# Review of minibinder edits against a Marinilabiliales nucleotidyl transferase

The target was a nucleotidyl transferase from Marinilabiliales.

Target sequence: MNAMVFAAGLGTRLRPITNHIPKALVTVNKIPMLEYALKKLEHAGISKTVVNIHHHHEQIIDFLNNYSSTKMEILISDEKEKLLDTGGGLFHARKLFDPDTPILLYNVDILTTANLTPFIHFHQEFKPLVSMMVKKRATSRYLLFDNNMVLSGWENINTGEKITIRPALMTTPYGFQGIHIVSPEIFNFSKPDEAFSIIKLYLELGSKHIIKGYETKEDIWYDIGTPQRLEQTRNIITKLSSQELKNLF

Starting binder sequence: MVVIVLRFGDRYELLRFPKGLTVAEFKAQARAIEASPAFQNGSDSDKADARKAMARMLRLVEKKEAQ

Every structure described here, and every gain, loss or lack of change, was computed rather than measured.

## M1Q + Y12F

In the starting binder, the first reference, Met1 of strand 1 made a backbone hydrogen bond with target Ile74, and Tyr12 of strand 2 lay against target Lys95 and Leu96. With both replaced, predicted binding was essentially unchanged, and the reference stayed. Gln1 kept the backbone bond, which needs no particular side chain, while Phe12 had no lasting contact.

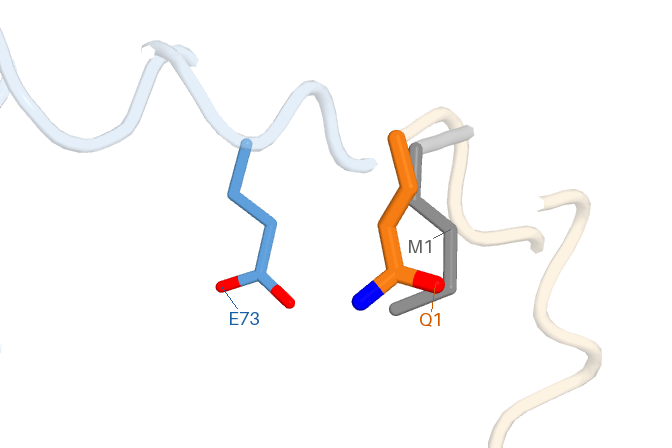
M1Q is shown near target Glu73, with the old side chain gray, the new one orange and the target blue. These views use one predicted model apiece and draw its polar contacts as dashes; the text goes by what most predictions agree on, which may be fewer bonds.

## F17W + R59K

The binder's loop residue Phe17 rested on target Asn65, and Arg59 of helix 3 formed a salt bridge with target Glu58. The pair of edits was predicted to destabilize the complex. Trp17 reached target Ile61 as well as Asn65, but Lys59 found no steady partner, and binder Arg56 also lost its bridge to Glu58. The lost charge pairing may explain the decline, though neither edit was tested alone.

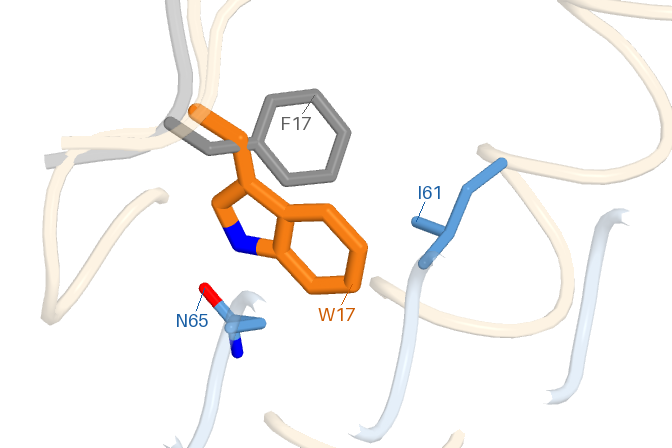
F17W is shown with target Ile61 and Asn65.

## A53M

Ala53, in the binder's helix 3, had no steady contact with the target. Methionine there was predicted to boost binding, and this mutant became the reference. Met53 packed against target Ile61, probably covering hydrophobic surface that alanine was too short to reach.

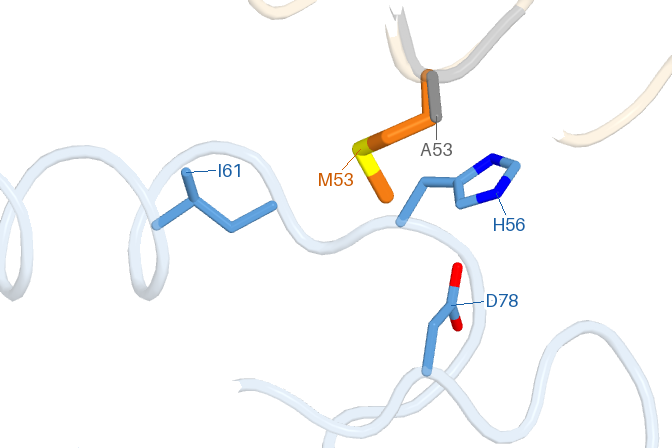
A53M is shown with target His56, Ile61 and Asp78.

## M1I

Binder Met1, paired through its backbone with target Ile74, was changed to isoleucine. Predicted binding was reduced. Ile1 kept the bond and added packing against target Glu73, while binder Leu60 gained contact with target Ile61, so the contacts did not explain the loss.

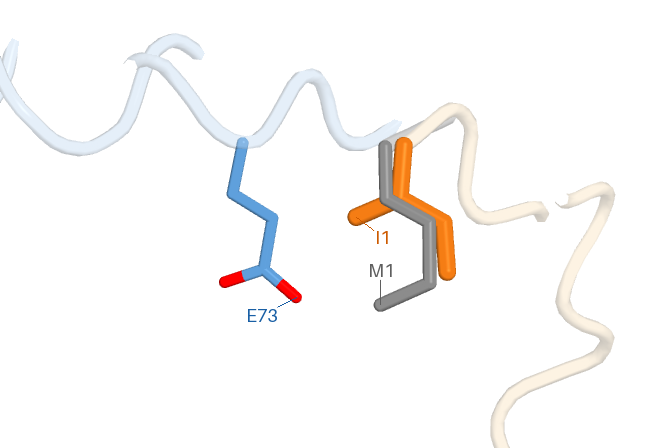
M1I is shown beside target Glu73.

## D10Y

Asp10, in the loop between the binder's first two strands, made a backbone hydrogen bond to target Lys95. Tyrosine was predicted to be severely damaging, and the mutant could not be placed on the target with confidence. Aspartate often suits tight turns, so a bulky ring may have disturbed this loop.

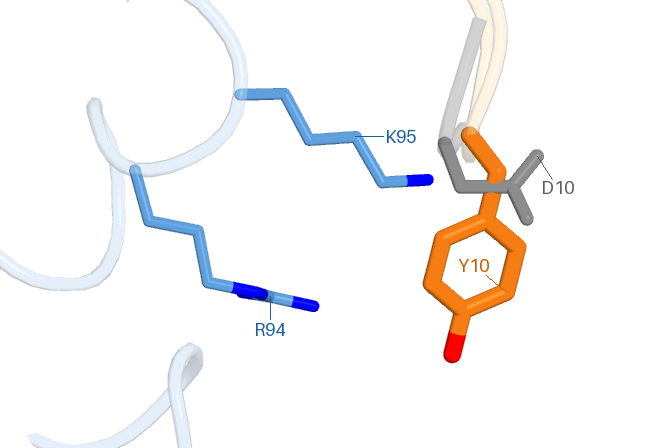
D10Y is shown laid onto the earlier design's pose, with target Arg94 and Lys95.

## M1F

Phenylalanine replaced binder Met1, the backbone partner of target Ile74. The mutant was inferior by the score. Phe1 only grazed target Ser69, Met72, Glu73 and Ile74, and the backbone bond was gone. The rigid ring perhaps kept the end of the strand from settling into place.

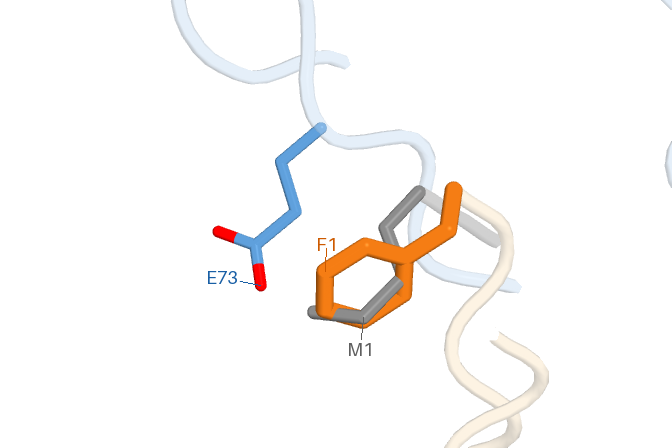
M1F is shown next to target Glu73.

## I4S + R56E

Ile4 of the binder's strand 1 touched target Ile61, and Arg56 of helix 3 lay against target Glu58. Together the edits were predicted to destabilize the complex greatly, and no reliable binding mode emerged. Serine removed hydrophobic bulk, and glutamate put a negative charge near an acidic target residue; either or both could have been responsible.

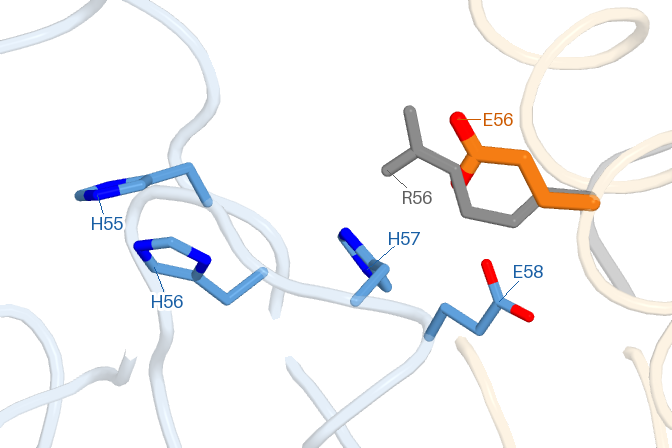
R56E is shown with target His55, His56, His57 and Glu58.

## Y12F

Binder Tyr12, which contacted target Leu96 in the reference, lost its hydroxyl, this time with no accompanying edit. The change was predicted to diminish binding. Phe12 packed against target Lys95 and Leu96, leaving no evident cause in the contacts. The same edit had been neutral alongside M1Q and before A53M, so its cost may depend on the surrounding sequence.

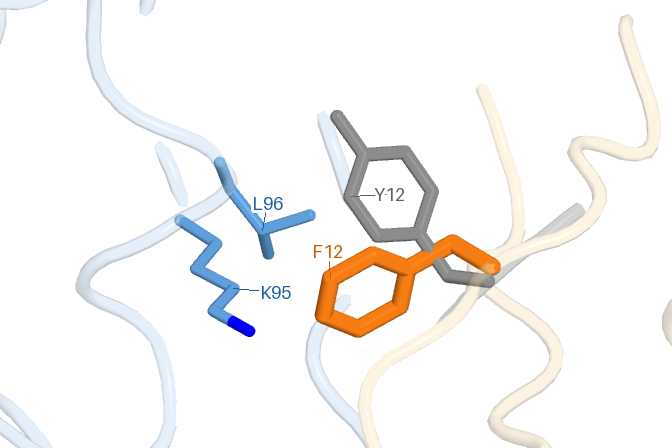
Y12F is shown with target Lys95 and Leu96.

## K52L

Lys52, in the binder's helix 3, only brushed target His56. Leucine was predicted to be tolerated, but brought no advantage and was not kept. Leu52 made fuller contact with His56, which suggests that packing there contributed little.

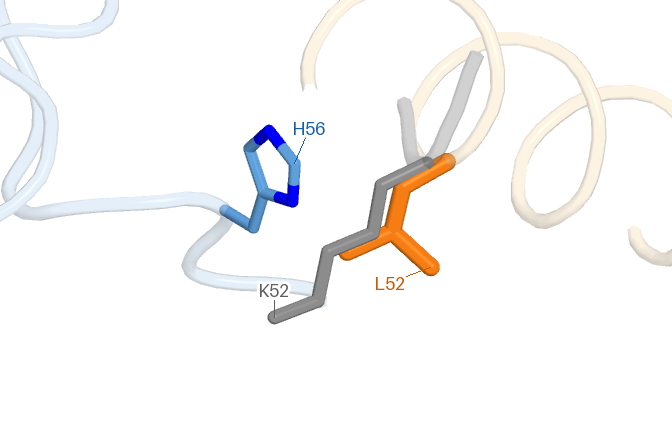
K52L is shown beside target His56.

## F17V

The binder's Phe17, by now only lightly touching target Asn65, was shortened to valine. Predicted binding was reduced. Val17 also skimmed Asn65, and binder Val2 gained contact with it, but binder Met1 lost its backbone bond to target Ile74. Phenylalanine may have helped indirectly, by positioning the start of strand 1.

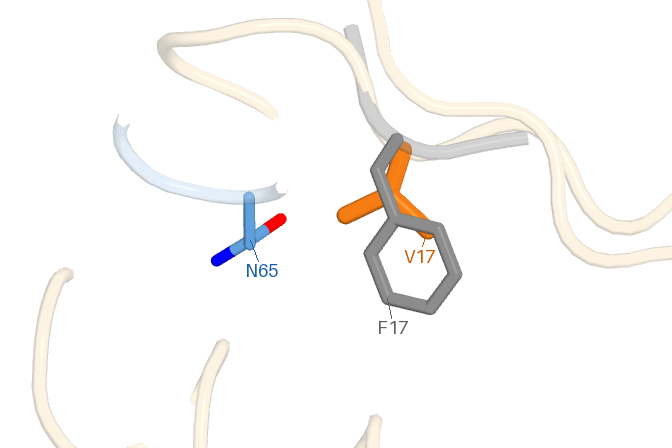
F17V is shown with target Asn65.

## D49E + K64H

In the binder's helix 3, Asp49 formed a salt bridge with target Lys80, while Lys64 hydrogen-bonded to target Asn66 and the backbone of Asn65. The double mutant was inferior by the score. Glu49 lost the bridge and sat near the like-charged target Glu81, and His64 hardly reached Asn66. Both sites appeared sensitive to side-chain length, though their effects could not be separated.

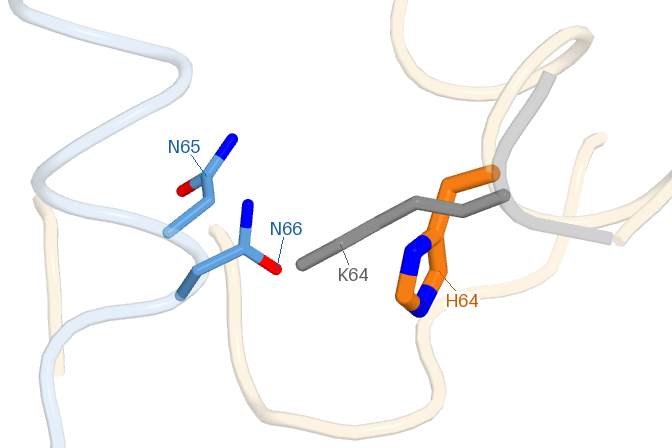
K64H is shown with target Asn65 and Asn66.

## V5M

Val5, in the binder's strand 1, sat against target Leu75 and Leu96 and shared a backbone hydrogen bond with target Ile76. Methionine was predicted to diminish binding sharply, and the modelled complex was too uncertain to interpret. The longer side chain probably did not fit the space beside the paired strands.

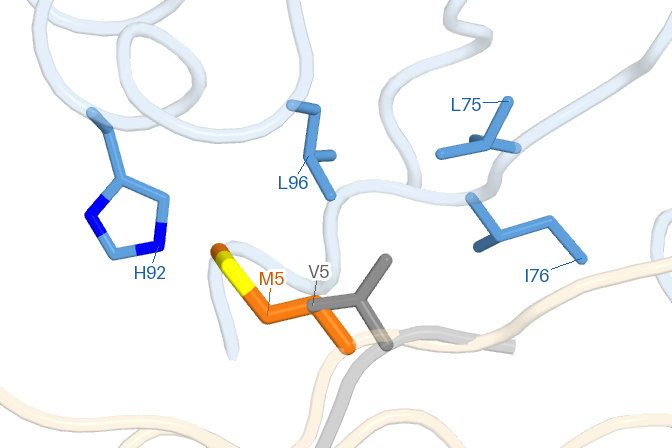
V5M is shown with target Leu75, Ile76, His92 and Leu96.

## V2L

Val2, also in the binder's strand 1, contacted target Leu64 and Ile76. Leucine was predicted to stabilize the complex, and V2L joined A53M in the reference. Leu2 kept those contacts and extended to target Asn65, likely filling the space between the target's helix and strand more completely.

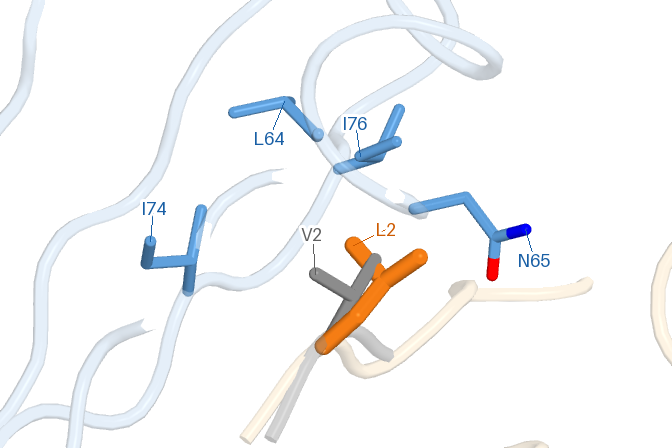
V2L is shown with target Leu64, Asn65, Ile74 and Ile76.

## V3I + R7E

On the binder's strand 1, Val3 touched target Leu75 and made backbone bonds with target Ile74 and Ile76. Binder Arg7 hydrogen-bonded to target Ser77 and His92. The combination was predicted to be advantageous, and both edits entered the reference.

Ile3 retained valine's contacts and added target Glu73. Glu7 gave up Ser77, still bonded to His92 and formed a salt bridge with target Lys95, which lost its bond to binder Asp10. The gain could have come from the extra packing, the complementary charge or both.

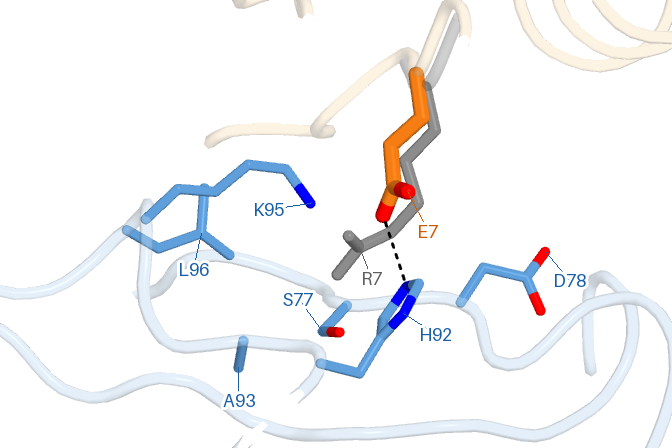
R7E is shown with target Ser77, Asp78, His92, Ala93, Lys95 and Leu96.

## I4R

Binder Ile4, now resting on target Ile76, was changed to arginine. The edit was predicted to be highly damaging. Arg4 lay against target Ile61 and Ile76, but binder Val5 lost contact with target Leu75, binder Glu7 its hydrogen bond to target His92, and binder Tyr12 its contact with target Leu96. Forcing a long, charged side chain into a hydrophobic site plausibly shifted the strands.

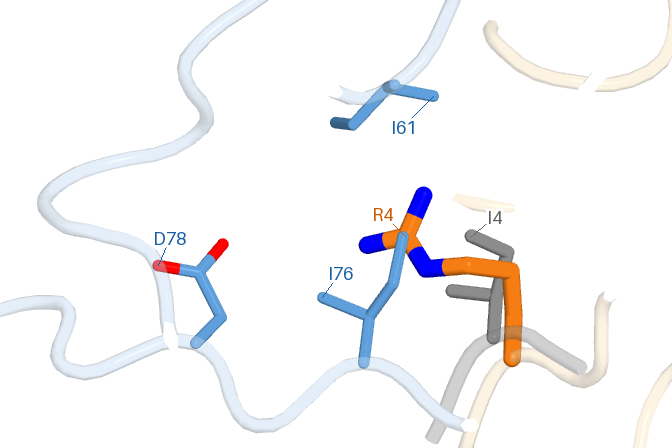
I4R is shown with target Ile61, Ile76 and Asp78.

## V2L + V3I + R7E + A53M

The best design carried these four edits. It was far superior to the start by the score, and its interface was predicted with confidence.

Final binder sequence: MLIIVLEFGDRYELLRFPKGLTVAEFKAQARAIEASPAFQNGSDSDKADARKMMARMLRLVEKKEAQ

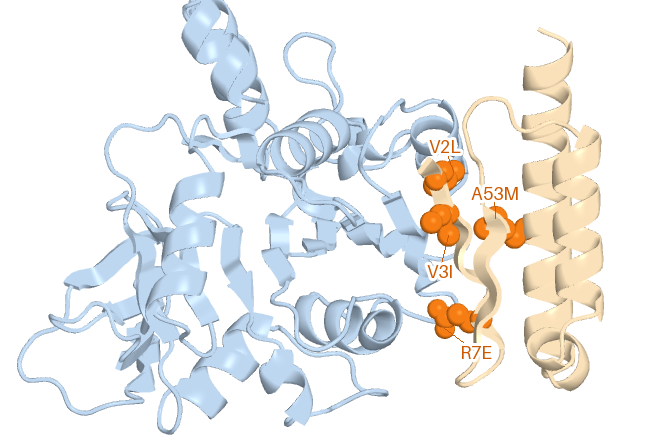
The whole final complex is shown with the target pale blue, the binder pale orange and the side chains that differ from the start as orange spheres.

The predictions favored a binder strand paired with the backbone of target Met72, Ile74 and Ile76 and lined with aliphatic side chains. Binder Leu2 covered target Leu64 and Ile76, Ile3 met target Glu73 and Leu75, Ile4 met target Ile76, and a compact Val5 fitted against target Leu75 and Leu96. From helix 3, the long, nonpolar Met53 and Met57 covered target Ile61.

Around this core, the favored design matched the target's charges: binder Glu7 with target Lys95, binder Asp46 and Asp49 with target Lys80, and binder Arg56 with target Glu58 and Asp62. The predictions also supported keeping binder Met1, Tyr12 and Phe17. They argued most strongly against arginine at binder position 4, methionine at 5, tyrosine at 10 and the I4S + R56E pair, and also disfavored the double edits that broke salt bridges from helix 3.